Scientist: How does an antibody grip a surface that mixes acidic side chains with exposed hydrophobic ones? Our target, a bacterial YcfA-like protein, offers a glutamate-rich C-terminal end beside an N-terminal stretch full of aromatics.

The target sequence is: MWYYNFVTKRQKRLEKVRNNPKNVRFEELDQLLLEFGFKRRQPRSGSSHFIYIRGQLRLTIPMNRPHLREVYVKSVVKLLDEIENE

The starting antibody Fv is: VH: QVQLQQSGPELVKPGASVKISCKASGYTDISPTANWVKQRPGQGLEWIGRIAALAGIINYSEKFKGKATLTADKSSSTAYMHLSSLTSVDSAVYFCARPHSGAIGGKVLAYWGQGTSVTVSS VL: DILLTQSPAILSVSPGERVSLSCRASQSVSAYLHWYQQRTNGSPRPLIKYATISVSGIPSRFSGSGSGTDFTLNINSVESEDIADYFCQQSYSKPRTFGAGTKLELK

Predicted structure:
């Protein structure tokens, strides 16, 4: 079991996304980004992109259904790893 | 296999500066975050700082603020440490180290460079 | 800063002996305590992460125990290639700190 007592719920969610990046719904990644302290900005009129801001960090996530595109999920995971392992 | 290749040894005079490089090559489970560690001969290890270039986070040990400056070139997977105003206490081997990705591996320094010897001669 | 005190500083052993290396933290580091081996002229390598979890590829004779402030690295039958310095490192609080190490040597 790779989930130990000292691993937080946020860490467990990050690992779940890392291990299955092709099957991540927008709501799952959104929740994870909010838990990491990002604030979601309202999309521009007509845009399918959501903007997330944390200090000087800025992410643009293209909406896709039923699952987000894998390349964007993997890129977010790498960024969250740097934040998590402060 | 992941390798961290550091620049070669430096022999310098007091007051000089050096810039040490650490280039990562290899595979997928390495964090892009570079940590730097000092080891004086016959002594333990001192953490200097880390640079997380994707997130724009740089952390220094208080002892090394003003001594060390960390930078990175994301396109070449190379981290740098600049050491300024060198004196004899700065003579040491300097390592770069990087963790595994992920929650369990992320705080453990999994990959280490070969070390860079810096000798400050008077 | 969290101080890690390792004991003994030097441990002389014969091959086949069981040894225990101590690391004591000045305040709780929970399970965020890691063990490294450094052979002469080599770079450190991790052995045990998060107090008890073996790093992939490390011989099974190495094990770790403890949490909070008191931690132990065990080698259940020392081999000649185990001659090295051993360091503990905490990642609970900034700055990350290392113990001064235990030198393991042959009699």
């Amino acid at each position: 079991m790779w989930y130990y007592n000292f691993v937080t719920k946020r860490q467990k969610r990050l690992e779940k996304v890392r291990n299955n990046p092709k099957n991540v719904r927008f709501e799952e990644l959104d929740q994870l980004l909010l838990e990491f302290g990002f604030k979601r900005r309202q999309p521009r009129s007509g845009s399918s992109h959501f903007i997330y801001i944390r200090g000087q960090l800025r992410l643009t996530i293209p909406m896709n259904r039923p699952h987000l595109r894998e390349v964007y999920v993997k890129s977010v995971v790498k960024l969250l790893d740097e934040i998590e392992n402060e | 296999q992941v390798q961290l290749q550091q620049s070669g040894p430096e022999l310098v005079k007091p007051g000089a500066s050096v810039k040490i490089s650490c280039k990562a090559s290899g595979y997928t489970d390495i964090s892009p975050t570079a940590n730097w560690v000092k080891q004086r001969p016959g002594q333990g290890l001192e953490w200097i700082g880390r640079i997380a270039a994707l997130a724009g986070i740089i952390n220094y040990s208080e002892k090394f603020k003003g001594k060390a400056t960390l930078t990175a070139d994301k396109s070449s997977s190379t981290a740098y440490m600049h050491l300024s105003s060198l004196t004899s206490v700065d003579s040491a081997v300097y390592f770069c180290a990087r963790p595994h990705s992920g929650a369990i591996g992320g705080k453990v320094l999994a990959y280490w460079g070969q070390g860079t010897s810096v000798t400050v001669s008077s | 800063d969290i101080l890690l005190t390792q004991s003994p500083a030097i441990l002389s052993v014969s091959p086949g002996e069981r040894v225990s290396l101590s690391c004591r933290a000045s305040q709780s580091v929970s399970a965020y305590l890691h063990w490294y081996q450094q052979r002469t002229n080599g770079s450190p390598r991790p052995l045990i992460k998060y107090a008890t979890i073996s790093v992939s590829g490390i011989p099974s004779r190495f094990s770790g125990s403890g949490s909070g402030t008191d931690f132990t690295l065990n080698i259940n039958s020392v081999e000649s290639e185990d001659i090295a310095d051993y360091f503990c490192q905490q990642s609970y609080s900034k700055p990350r700190t290392f113990g001064a190490g235990t030198k393991l040597e042959l009699k």

Colleague: Polar groups need partners when they give up water, and hydrophobic ones need a close fit. All the structures and binding changes here are computed, not measured. Numbering runs sequentially along each chain, without an antibody scheme.

At the start, heavy-chain CDR-H2 lies against the target's C-terminal helix around E82, and CDR-H3 reaches target F6, V7, Q11 and E15. The light chain meets target Y4 and F6 on one side, and N85 and E86 on the other.

Scientist: What does heavy-chain T33R, in CDR-H1, do?

Colleague: Predicted affinity falls. Threonine only grazes target E82, while arginine packs against it, and heavy-chain L54 and I104 pick up target L79 and W2. No salt bridge appears, though, so the new charge may be poorly compensated. We keep the starting design.

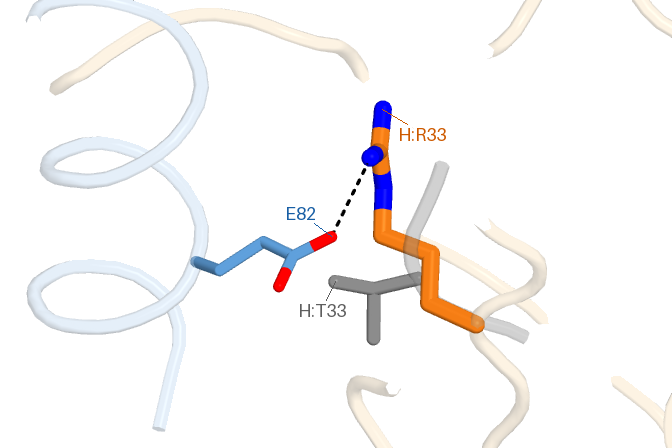
Heavy-chain T33R beside target E82, with the old side chain gray, the new one orange and target residues blue. Dashes in these pictures mark polar contacts in a single prediction; the text goes by what most predictions agree on, which may be fewer bonds.

Scientist: And heavy-chain I104F, in CDR-H3?

Colleague: Predicted binding is weaker. Isoleucine rests on target F6 and V7. Phenylalanine keeps V7 and reaches W2, Y3, Q11 and E15 but leaves F6, while light-chain I53 trades target Y4 for W2. The ring seems to rearrange this patch without fitting it better, so isoleucine stays.

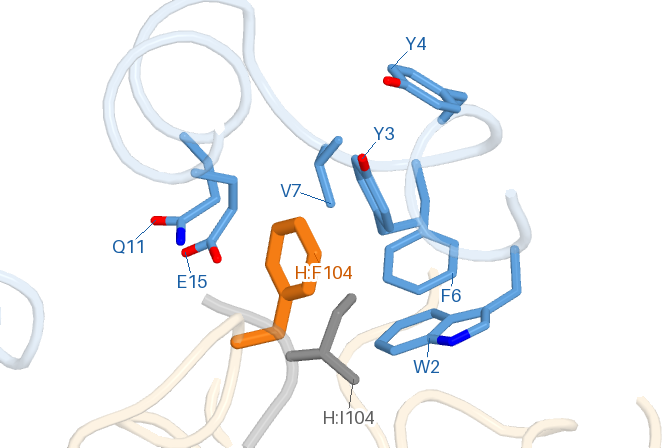
Heavy-chain I104F with target W2, Y3, Y4, F6, V7, Q11 and E15.

Scientist: How does heavy-chain L54Y fare in CDR-H2?

Colleague: Computed binding goes down. Leucine packs on target K78 and E82, and its backbone hydrogen-bonds to E82. Tyrosine preserves all that and adds L79, but light-chain I53 loses target Y4. The local contacts don't explain the decline, and the replacement is dropped.

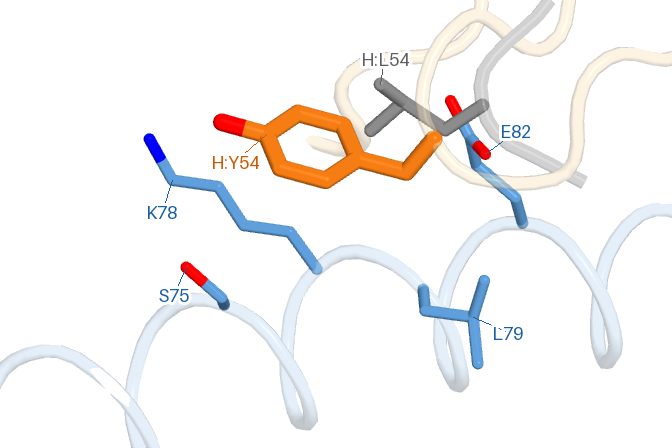
Heavy-chain L54Y with target S75, K78, L79 and E82.

Scientist: What about heavy-chain R50M, in the same loop?

Colleague: Predicted affinity is higher. Arginine packs against target E86, whereas methionine just brushes N85 and E86. Meanwhile, light-chain K94 gains a salt bridge with E86. Removing a nearby positive charge plausibly lets that lysine pair with the acid. This mutant becomes the current lead.

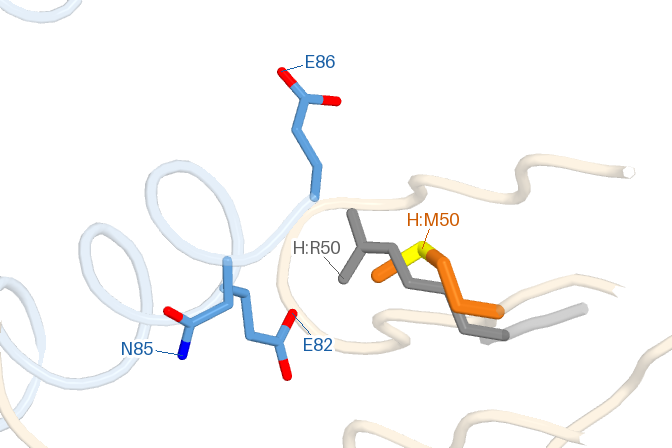
Heavy-chain R50M with target E82, N85 and E86.

Scientist: On that background, what comes of heavy-chain K107R, in CDR-H3?

Colleague: Predicted affinity is essentially unchanged. Both side chains are long and positive, and both hydrogen-bond to the backbone of target E84. Arginine also packs on N85, and heavy-chain I104 and light-chain I53 gain target E15 and W2. These additions bring no clear benefit, so lysine stays.

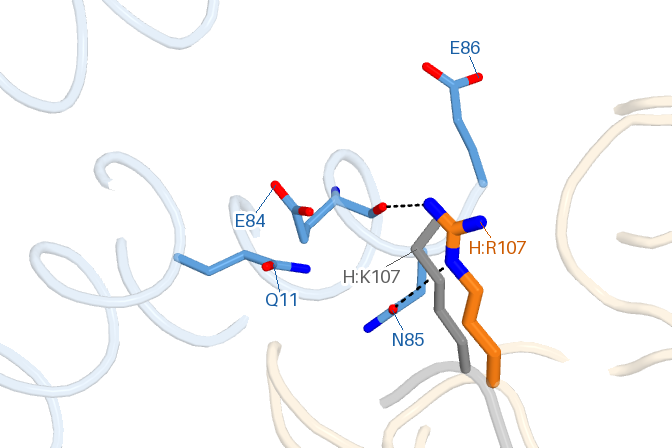
Heavy-chain K107R with target Q11, E84, N85 and E86.

Scientist: What happens with light-chain R96M, in CDR-L3?

Colleague: Predicted binding is much weaker. Arginine hydrogen-bonds to the backbone of target N85, which methionine's side chain cannot do. The mutant has no reliable predicted pose, so its contacts are unknown, but losing that donor near an acidic chain end is a likely cause. R96 remains.

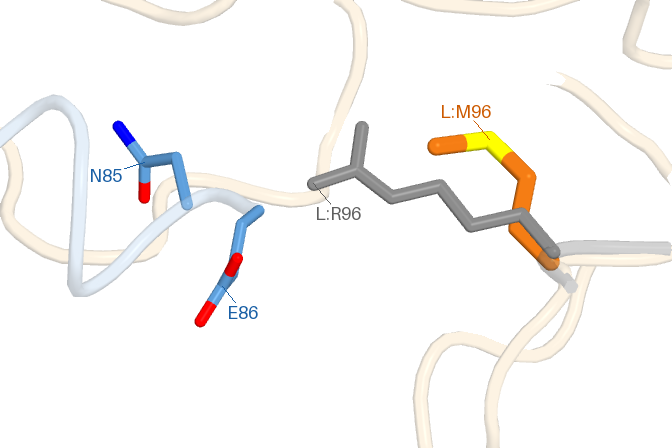
Light-chain R96M, laid onto the earlier design's pose, with target N85 and E86.

Scientist: And heavy-chain K107N?

Colleague: Computed binding goes down sharply, and the antibody cannot be placed with confidence. Asparagine is neutral and may be too short to reach the backbone of target E84 as lysine does. Since arginine is tolerated on this background, length, charge or both probably matter. The current lead stands.

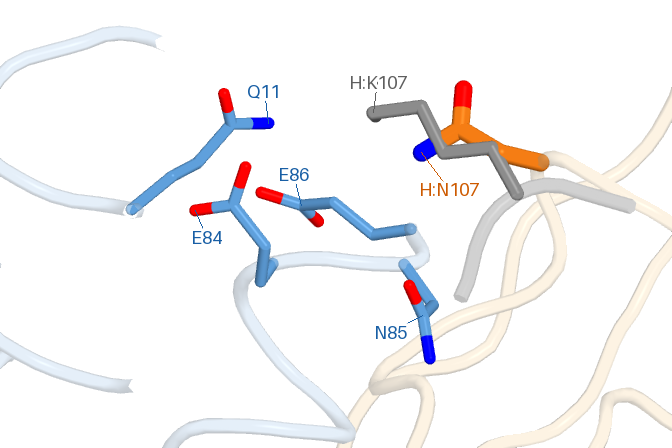
Heavy-chain K107N, laid onto the earlier design's pose, with target Q11, E84, N85 and E86.

Scientist: Does light-chain A31S, in CDR-L1, change anything?

Colleague: Predicted binding stays about the same. Alanine and serine both sit against target F6, and the added hydroxyl finds no partner on the target. Either small residue seems to serve, and we retain alanine.

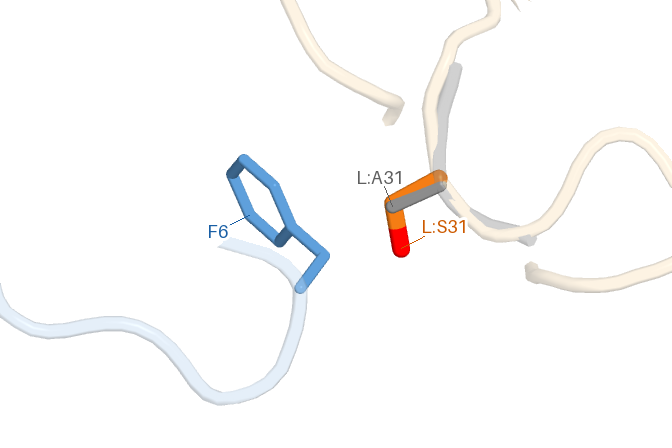
Light-chain A31S beside target F6.

Scientist: Where does heavy-chain A103Y, in CDR-H3, leave us?

Colleague: With far lower predicted affinity. Alanine nestles against target Q11 and E15, with a backbone hydrogen bond to E15. Tyrosine only skims E15 and R18. Heavy-chain K107 also loses its bond to target E84, and light-chain K94 its salt bridge. The ring probably keeps the loop from approaching the helix closely, so alanine stays.

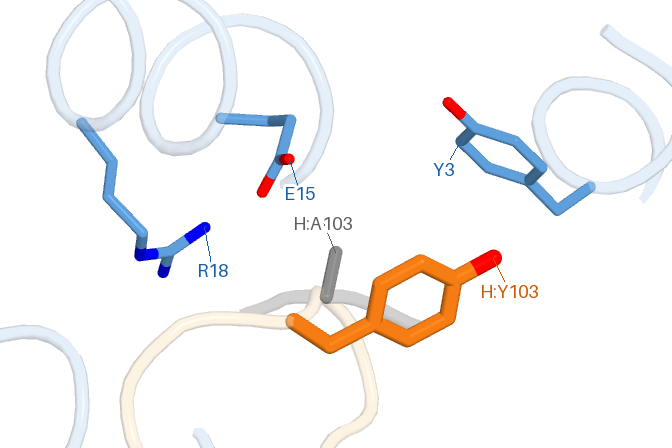
Heavy-chain A103Y with target Y3, E15 and R18, the old binder laid onto the new pose.

Scientist: What is the effect of heavy-chain P32N, in CDR-H1?

Colleague: It is predicted to strengthen binding. In this comparison proline and asparagine both make only glancing contact with target E82, so the contacts don't account for the gain. Freeing the backbone from proline's ring might help the loop settle. The current lead now carries R50M and P32N.

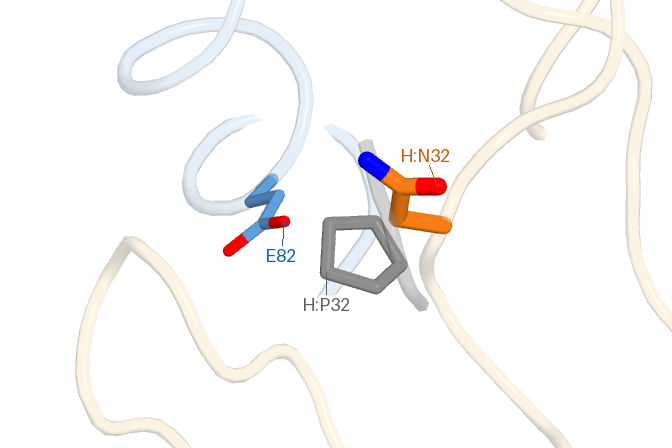
Heavy-chain P32N beside target E82.

Scientist: With N32 in place, how does heavy-chain K107R behave?

Colleague: This time predicted affinity falls steeply. Lysine bonds to the backbone of target E84 and packs on N85, while arginine hardly meets N85 and the pose moves. Heavy-chain I104 gains target Y3, but heavy-chain I57 loses target I83, A103 loses target L14, and G102 loses its backbone bond to target N85. A replacement that looks neutral on one background can be costly on another. We keep lysine.

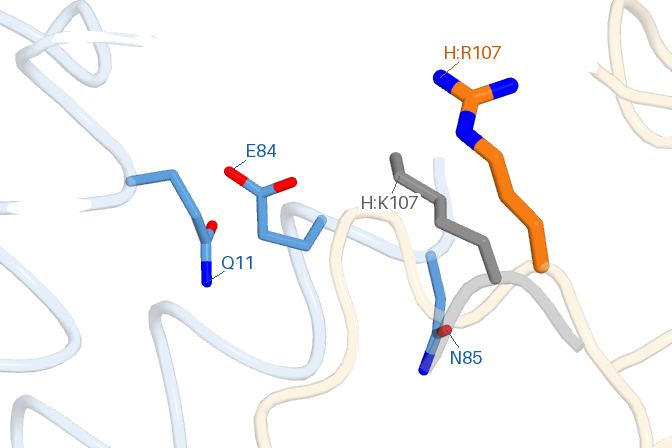
Heavy-chain K107R with target Q11, E84 and N85.

Scientist: What about light-chain Y50L, in CDR-L2?

Colleague: It is predicted to weaken binding. Tyrosine packs on target F6, but leucine holds no lasting contact, and the antibody shifts. Heavy-chain N32 and A53 gain contacts with target E82, and P99 with N85, while heavy-chain I57, A103 and I104 lose target I83, L14 and V7 respectively. The aromatic ring seems to help position the antibody, and it stays.

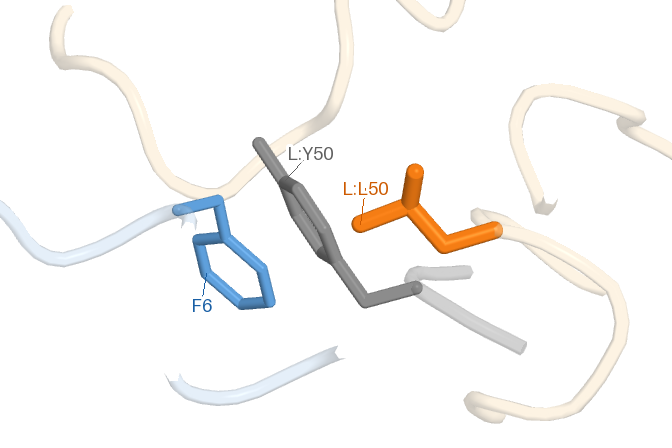
Light-chain Y50L beside target F6.

Scientist: How does heavy-chain A55K do in CDR-H2?

Colleague: Predicted affinity is much lower, and no trustworthy pose emerges. Alanine's backbone hydrogen-bonds to target E82. A lysine might look attractive beside an acid, but there may be no room for it so near the helix. It is not carried forward.

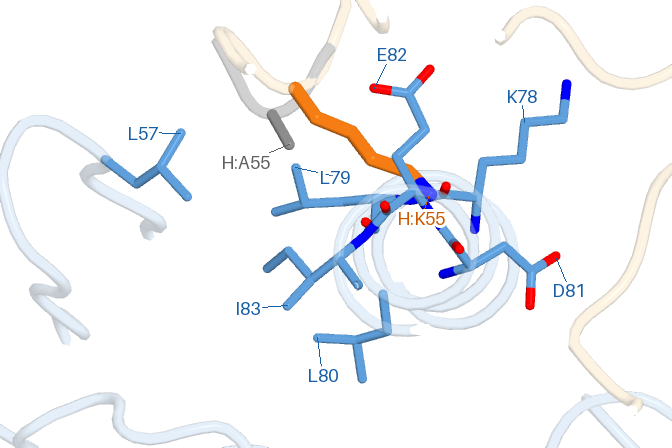
Heavy-chain A55K, laid onto the earlier design's pose, with target L57 and K78 through I83.

Scientist: And heavy-chain A55T?

Colleague: Computed binding again goes down a long way. Threonine keeps the backbone bond, adds a side-chain bond to target E82, and packs on L57, L79 and E82. Light-chain K94 also gains a bond to the backbone of target E86. However, heavy-chain I57 loses target I83, and light-chain Y32 and R96 lose their bonds to target Q11 and N85. Together with the lysine result, this suggests that extra bulk here disturbs the wider fit. Alanine remains.

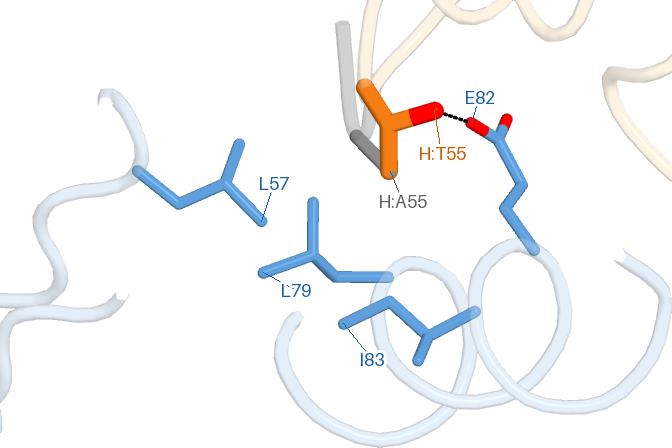
Heavy-chain A55T with target L57, L79, E82 and I83.

Scientist: What does heavy-chain P99Q, in CDR-H3, do?

Colleague: Predicted affinity rises. Proline has no stable contact with the target, whereas glutamine hydrogen-bonds to the backbone of N85. Heavy-chain A53 and A103 gain backbone bonds to target E82 and Q11, and L54 reaches target L79. In exchange, heavy-chain K107 loses its bond to target E84, and light-chain A31 and Y32 give up their packing and hydrogen bond, respectively, with target F6. The new bonds apparently outweigh those losses, and this mutant becomes the current lead.

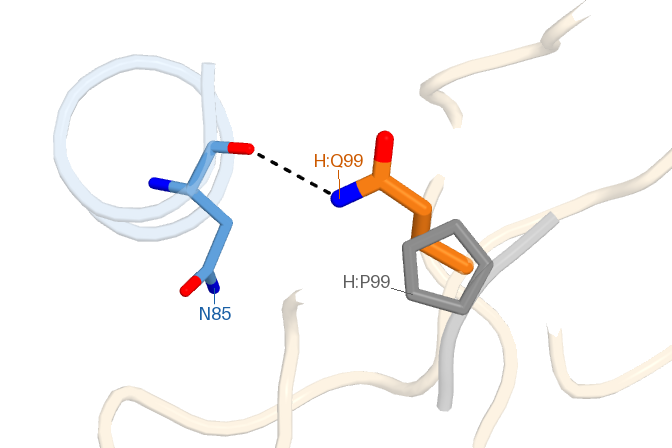
Heavy-chain P99Q beside target N85.

Scientist: Which design is best overall?

Colleague: The one with heavy-chain P32N, R50M and P99Q. Its predicted binding is far stronger than the starting design's, and its interface is modelled with confidence.

Its sequence is: VH: QVQLQQSGPELVKPGASVKISCKASGYTDISNTANWVKQRPGQGLEWIGMIAALAGIINYSEKFKGKATLTADKSSSTAYMHLSSLTSVDSAVYFCARQHSGAIGGKVLAYWGQGTSVTVSS VL: DILLTQSPAILSVSPGERVSLSCRASQSVSAYLHWYQQRTNGSPRPLIKYATISVSGIPSRFSGSGSGTDFTLNINSVESEDIADYFCQQSYSKPRTFGAGTKLELK

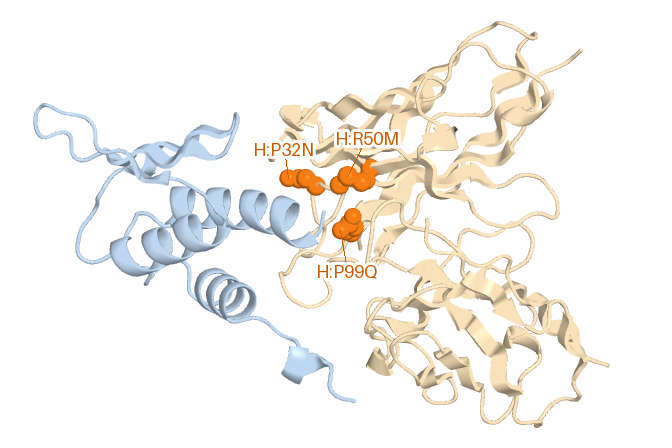
The final complex, with the target pale blue, the binder pale orange and side chains that differ from the start as orange spheres.

Scientist: So what does this target want from a binder?

Colleague: The predictions favor well-placed hydrogen bonds to its C-terminal end. Heavy-chain A53, L54 and A55 hold target E82 through their backbones, while heavy-chain Q99 and light-chain R96 offer long donors to the backbone of target N85. Light-chain K94 pairs with target E86, with neutral methionine nearby at heavy-chain 50. Heavy-chain 107 does best as lysine, and heavy-chain 32 prefers asparagine to proline.

They also favor alanine at heavy-chain 55 and 103, where the loops approach the helices, and aliphatic packing from heavy-chain L54 and I104. Light-chain Y50 supplies a ring for the target's aromatic patch, resting on Y3 in the final model. They disfavor aromatic rings at heavy-chain 54, 103 and 104, and positive charges added at heavy-chain 33 or 55 merely because an acid is close. Above all, they warn against gaining local contacts at the expense of the fit elsewhere.